User: The target is a cell wall hydrolase SleB domain-containing protein, and the site is a largely hydrophobic surface of helices and loops.

Target: MPSAQVLAFLLVSLFHANVPASAGAVNATITEFASQSYLNGSLKLSSSQRKELECYTKVIWFEARGESKHGKILVANVVRNRIKFGKPFANTVCDVVYQRNQFAWTREVKKKNAQWKNIVKTNWKTESKQVWDAMNVAISFALLDAPDVTDATHFCTATEKCNFKRVVGRGTYGGHKFYKYLGNK

Starting minibinder: MTDEEQEAAIQEAMRLADEIAARGGKPSRASDEFHRLLQQGRRELPAREFGELLVELINRLKAAS

The two are predicted to dock like this:
């Protein structure tokens, strides 16, 4: 039986033989298998990788639990866009997600302290697709440099009045309206 | 695994990759072979070793970008 090291060399070699046009399919494949290993506890990430992934899973779950996979991607992309924008946003995933007054659920003690493993345990039997999609999107953004699909920095519920200042619209998708912040200048 | 076995596996992987490229196949063929190898790894390796393989691939892909 080939060792994990031998299989890794084989997979890396096969990846390098592929023209760059197949890189997206390779990343999608790794994301699927990584999601399975994360679900069963066998994906041994570094401390910083685990923290970033946890924060992505939570923002996706609490802001886009019922959205399609693409709607979840949009929310994850907003978080990353805030990091890229810089001030007034924080500069790490977790600091953006937990930034004061940005996401109401972060003030609820149960949600603030929730762990993804327990969200999975609670919701897998009744919402396995939503759990899977949230985890898959989070892994793609945290670990594999998911491509940008929006430049939006803000969103709100589509039926809500959104009083964001200095923004331009970026459309509605699912239950969210998206906006891009123009900055103070 | 011995150094000789590692080198043999690397040479076999390079030969397989060249054969796939020489067929003039679509990107989907190469990604199908990649998927098959990952499925084989999940099936044949203990879950912990397979998880380590995935982390290694992830880290190598980040270093290459």
């Amino acid at each position: 039986m080939p060792s994990a090291q031998v299989l890794a060399f084989l997979l890396v070699s096969l990846f390098h033989a592929n023209v760059p046009a197949s890189a997206g399919a390779v990343n999608a494949t790794i994301t699927e298998f990584a999601s399975q290993s994360y679900l069963n506890g066998s994906l041994k990430l570094s401390s910083s990788q685990r923290k970033e992934l946890e924060c992505y899973t939570k923002v996706i779950w609490f802001e886009a639990r019922g959205e399609s996979k693409h709607g979840k991607i949009l929310v994850a992309n907003v978080v990353r866009n805030r990091i890229k924008f810089g001030k007034p946003f924080a500069n790490t995933v977790c600091d953006v997600v937990y930034q004061r007054n940005q996401f109401a659920w972060t003030r609820e003690v149960k949600k603030k302290n929730a762990q993804w493993k327990n969200i999975v345990k609670t919701n897998w039997k009744t919402e396995s697709k939503q759990v899977w999609d949230a985890m898959n999107v989070a892994i793609s953004f945290a670990l594999l440099d998911a491509p940008d699909v929006t430049d939006a920095t803000h969103f709100c519920t589509a039926t809500e009045k959104c009083n964001f200042k200095r923004v331009v619209g970026r459309g509605t998708y699912g239950g969210h309206k998206f906006y891009k912040y123009l900055g103070n200048k | 695994m011995t150094d000789e076995e590692q080198e043999a596996a690397i040479q076999e992987a390079m030969r397989l990759a060249d054969e796939i490229a020489a067929r003039g196949g679509k990107p989907s063929r190469a990604s199908d072979e990649f998927h098959r190898l990952l499925q084989q790894g999940r099936r044949e390796l203990p879950a912990r070793e397979f998880g380590e393989l995935l982390v290694e691939l992830i880290n190598r892909l980040k270093a290459a970008s």

How do they meet?

Reply: The binder's second and third helices cover target I30, F33, L43 and L143, with further contacts along the target's N-terminal segment. All structures and binding effects here are computed, not measured.

User: Binder L45, in the loop between those helices, rests on target A4. What does L45→P do?

Reply: This candidate is predicted to bind much more weakly, and no reliable complex emerges. Proline may restrict the backbone where the loop positions the helices.

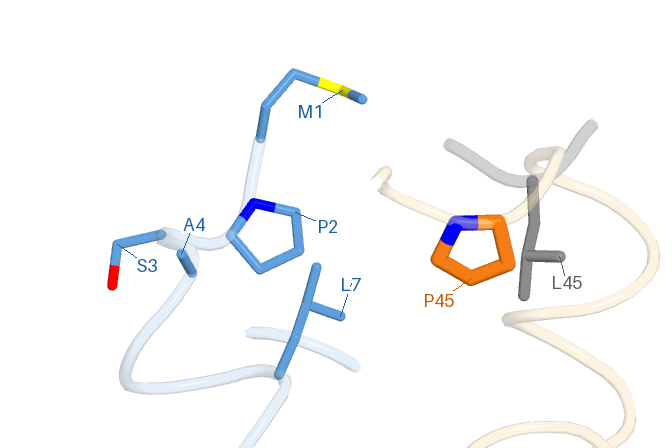
L45→P near target A4 and L7, with the old side chain gray, the new one orange and target residues blue. Each close-up shows one of several predicted models, with close polar atoms joined by dashes; only those that persist from model to model count as bonds in the text.

User: Binder L38, on helix 2, contacts target L11 and F33. What about L38→V?

Reply: Predicted affinity falls sharply, leaving the binder's placement uncertain. Valine is shorter and less suited to helices, so it may fill this space poorly.

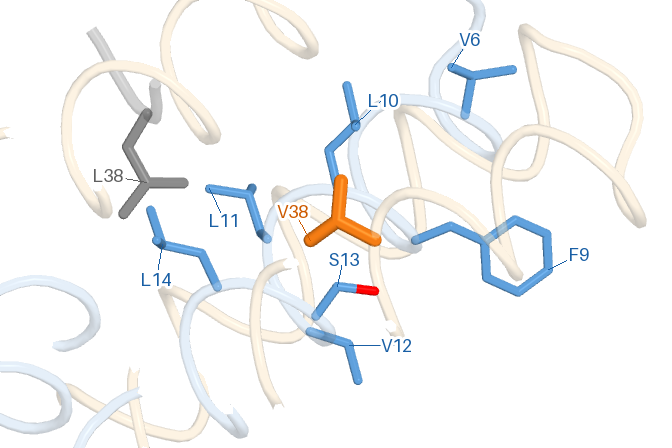
L38→V overlaid on the earlier pose, with target L10, L11 and L14.

User: And L38→E, at that same contact with target L11 and F33?

Reply: It is predicted to be strongly deleterious, with no dependable pose. Burying a carboxylate among hydrophobic groups is probably costly. The starting design remains the current lead.

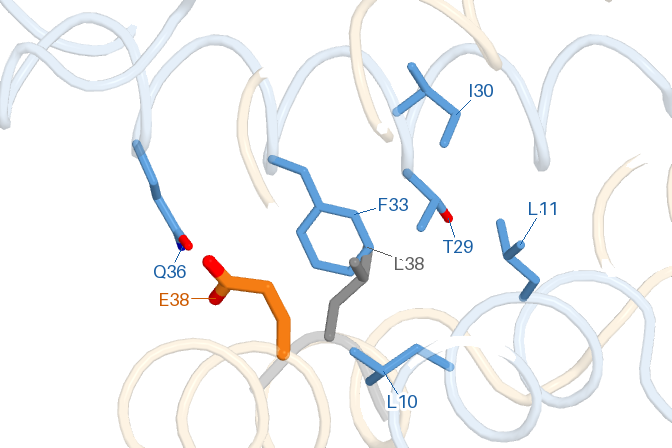
L38→E with target L11, I30 and F33.

User: Binder H35, also on helix 2, lies against target T29 and F33. How does H35→Y fare?

Reply: It is predicted to bind much more tightly and becomes the current lead. Tyrosine keeps both partners, perhaps covering them better with its larger ring. The binder also shifts: its A17 and I20 reach target V26 and its E52 meets target K44, while its P27, L37 and L61 leave target S22, L11 and I30, respectively.

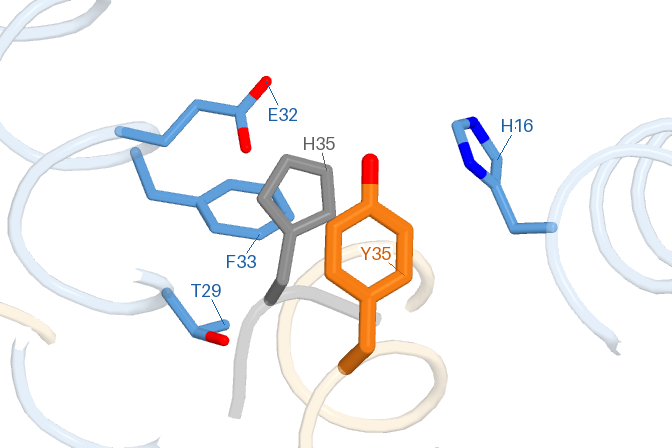
H35→Y with target T29, E32 and F33.

User: On that helix, S31 grazes target A25, while Y35 covers target T29 and F33. What about S31→Q + Y35→R?

Reply: The pair is predicted to weaken binding. In a shifted pose, binder Q31 has no lasting partner, while R35 touches target V12 and T29 and forms a salt bridge with target E32. This candidate cannot show which replacement is responsible.

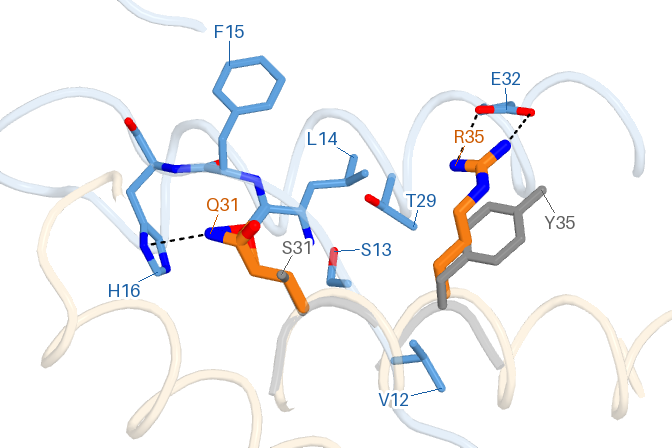
S31→Q + Y35→R with target V12, T29 and E32.

User: Binder A9, on helix 1, makes no consistent contact, and loop residue P27 touches target A21. What does A9→V + P27→R do?

Reply: Predicted affinity rises, making this the current lead. Neither new side chain steadily engages the target, so the effect may be indirect. Binder G25 gains a backbone hydrogen bond with target A25, and binder Y35 now touches and hydrogen-bonds to target E32.

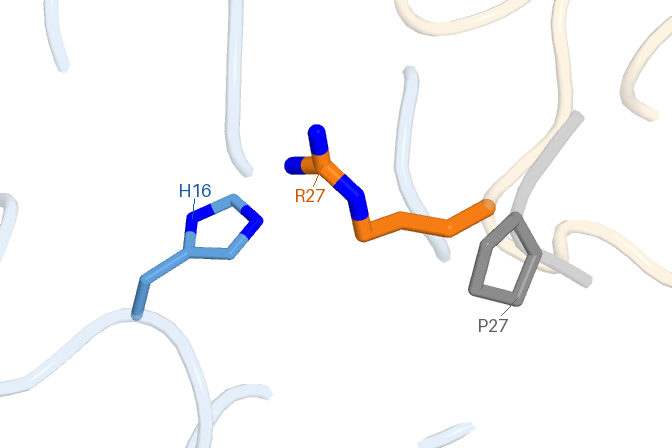
P27→R with target H16.

User: Binder F34, on helix 2, sits against target V26, T29 and I30, while R48, on helix 3, brushes target S42. And F34→N + R48→H?

Reply: This is predicted to weaken binding greatly, and the complex is poorly defined. Losing the aromatic ring from a hydrophobic patch seems the likelier cause, though neither replacement is tested alone.

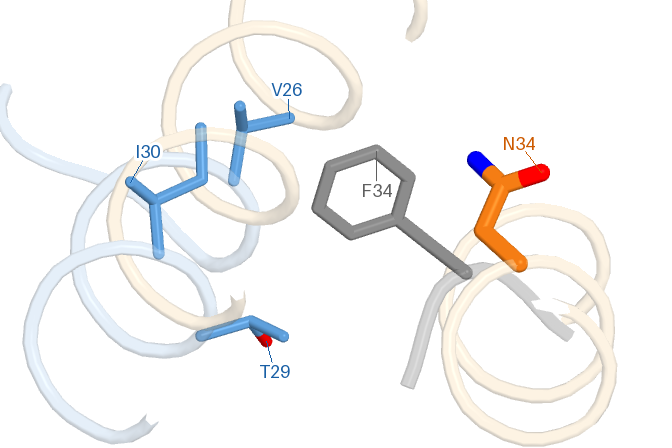
F34→N overlaid on the earlier pose, with target V26, T29 and I30.

User: Binder R42, on helix 2, leans on target F33 and hydrogen-bonds to target Q36. What about R42→V?

Reply: It is predicted to be neutral, so the current lead stands. Valine still touches target F33, suggesting that the hydrogen bond is dispensable. Binder Y35 trades target E32 for H16, and binder G25 adds a backbone hydrogen bond to target G24.

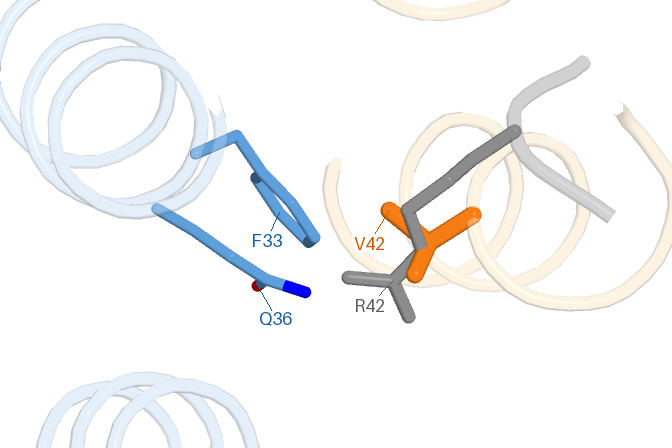
R42→V with target F33 and Q36.

User: How about R42→W, beside the same target F33 and Q36?

Reply: Predicted affinity falls steeply. Tryptophan contacts both without the hydrogen bond, while binder Y35 loses target E32 and binder V55 loses target L45. Its bulk may disturb the wider fit.

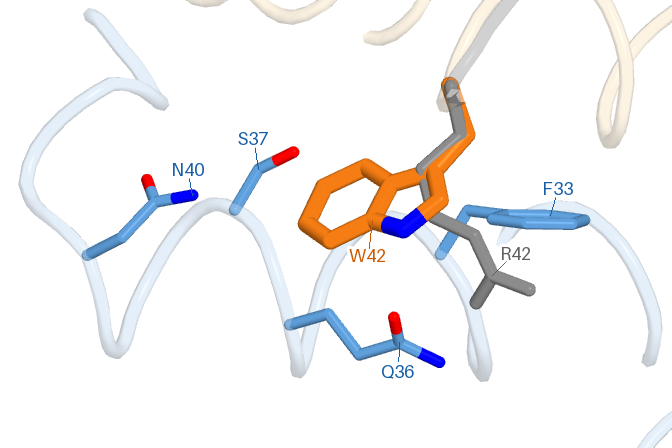
R42→W with target F33, Q36 and N40.

User: On binder helix 3, F50 meets target F33, and V55 meets target L43 and L45. What follows from F50→E + V55→E?

Reply: The candidate is predicted to bind far more weakly, with no trustworthy arrangement. Charges probably suit these hydrophobic contacts poorly, but each one's share is unknown.

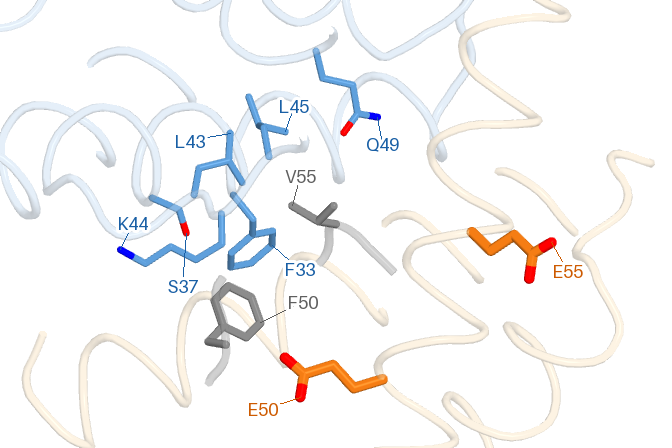
F50→E + V55→E overlaid on the earlier pose, with target F33, L43 and L45.

User: Back at binder R42, which contacts target F33 and Q36, what does R42→I do?

Reply: It is predicted to be strongly deleterious, and the binder cannot be placed reliably. Since the similar valine is tolerated, the contacts do not explain this.

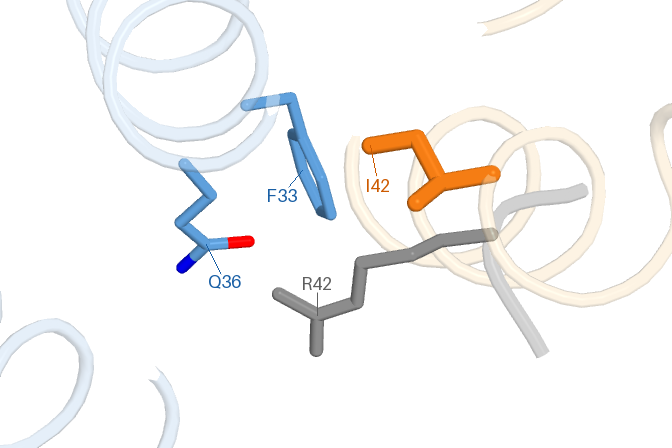
R42→I overlaid on the earlier pose, with target F33 and Q36.

User: Binder loop residue R27 has no stable partner. What about reverting it with R27→P?

Reply: Predicted affinity is essentially unchanged, and the current lead keeps arginine. Proline only skims target A25. This points to A9→V as the source of the earlier gain, although no direct contact accounts for it.

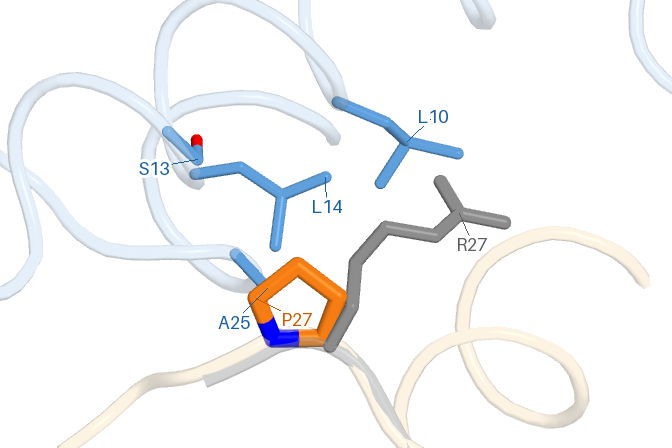
R27→P with target L14 and A25.

User: On binder helix 3, G51 lightly touches target S37 and S42 through K44, and K62 grazes target A142 and L143. And G51→N + K62→V?

Reply: Together they are predicted to weaken binding severely, giving no credible pose. Asparagine might crowd a close approach that glycine allows, or valine might destabilize the helix end.

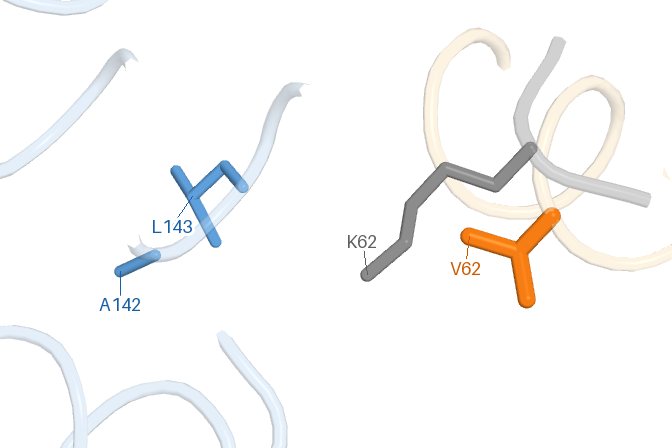
K62→V overlaid on the earlier pose, with target A142 and L143.

User: Binder L61, on helix 3, now only brushes target V26 and I30. How does L61→Q fare?

Reply: It is predicted to be neutral and is not kept. Glutamine makes faint contact with target V26, N27 and I30, so this position seems peripheral enough to accept a polar group.

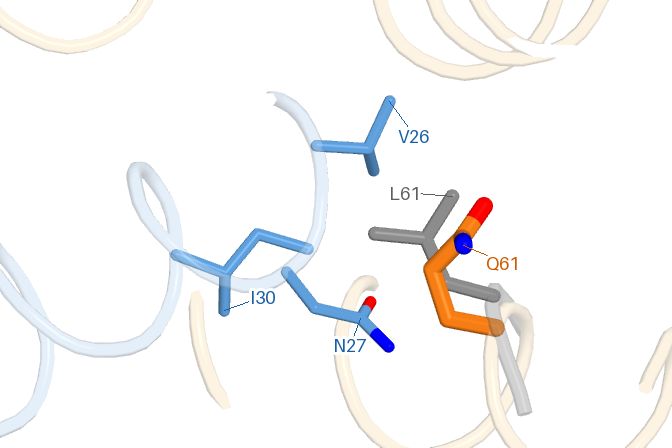
L61→Q with target V26, N27 and I30.

User: Binder Y35 contacts target T29, E32 and F33, hydrogen-bonding to the glutamate. What about Y35→R alone?

Reply: Predicted affinity holds level, and tyrosine stays. Arginine keeps target T29 and forms a salt bridge with target E32, perhaps offsetting the lost aromatic packing. The earlier decline with S31→Q + Y35→R may therefore reflect the glutamine, though the surrounding design also differs.

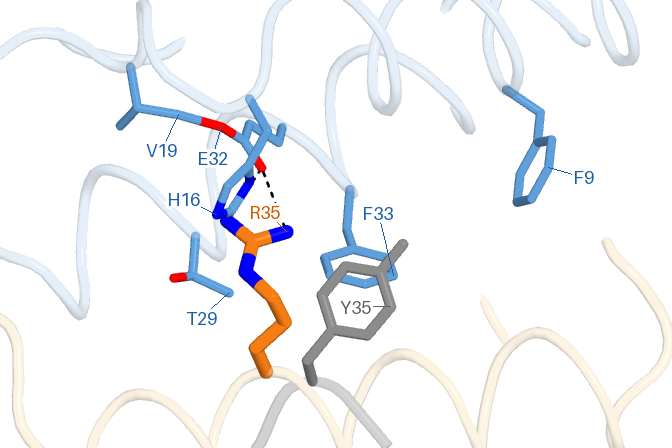
Y35→R with target T29, E32 and F33.

User: With binder Y35 in those same contacts and R48 just reaching target S42, what does Y35→W + R48→Y do?

Reply: The pair is predicted to be neutral and is not adopted. The pose shifts, with tryptophan spanning target V19, P20, A23, T29 and F33, while binder Y48 stays marginal. Binder G25 loses its hydrogen bond to target A25, so gains and losses may cancel.

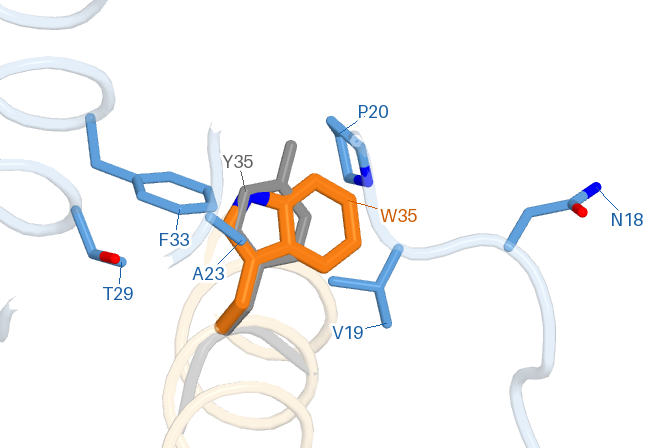
Y35→W with target V19, P20, A23, T29 and F33.

User: Binder I20, on helix 1, rests on target V26, and V55 on target L43 and L45. And I20→V + V55→R?

Reply: This candidate is predicted to bind more weakly. Binder V20 retains target V26, but R55 leaves both leucines for target K44. Giving up hydrophobic packing to sit beside another positive charge is a plausible cause.

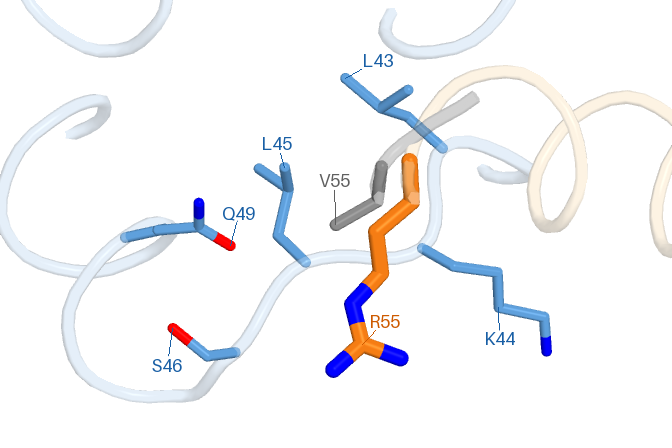
V55→R with target L43, K44 and L45.

User: What about I20→V + L38→M, where binder I20 touches target V26 and L38 touches target F33?

Reply: Predicted affinity is about the same, so the current lead stands. Valine keeps target V26, and methionine reaches target T29 and F33, probably being long and nonpolar enough to stand in for leucine. This also suggests that V55→R drives the preceding loss.

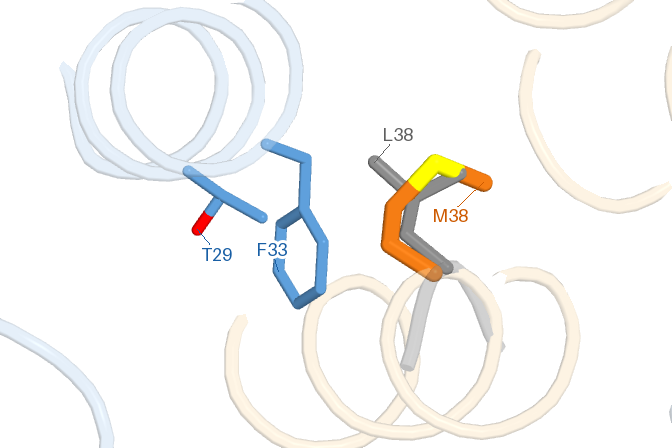
L38→M with target T29 and F33.

User: Which design is best overall?

Reply: The one carrying A9→V + P27→R + H35→Y. It is predicted to bind much more tightly than the start, with a confidently modelled interface.

Its sequence is: MTDEEQEAVIQEAMRLADEIAARGGKRSRASDEFYRLLQQGRRELPAREFGELLVELINRLKAAS

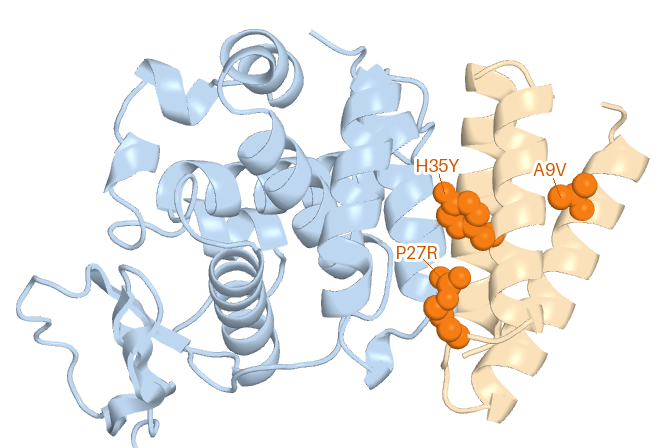
The final complex, with the target pale blue, the binder pale orange and the side chains changed from the start as orange spheres.

User: What does this target want from a binder?

Reply: The predictions favor hydrophobic coverage of the target helix bearing V26, T29, I30 and F33, supplied mainly by binder F34, Y35, L38, F50 and L54. Tyrosine at binder position 35 gives the clearest gain, and arginine can match it, apparently by pairing with target E32. Position 38 suits leucine or methionine. Binder V55 and I58 extend the nonpolar surface to target L43, L45, L143 and L144, while binder G25 and N59 add hydrogen bonds to target A25 and Q49.

On the binder, the predictions disfavor proline at 45, valine or glutamate at 38, and tryptophan or isoleucine at 42, where arginine and valine both fit. With less certainty, because the evidence comes from paired replacements, they also argue for keeping 34 aromatic, 50 and 55 uncharged, and 51 small.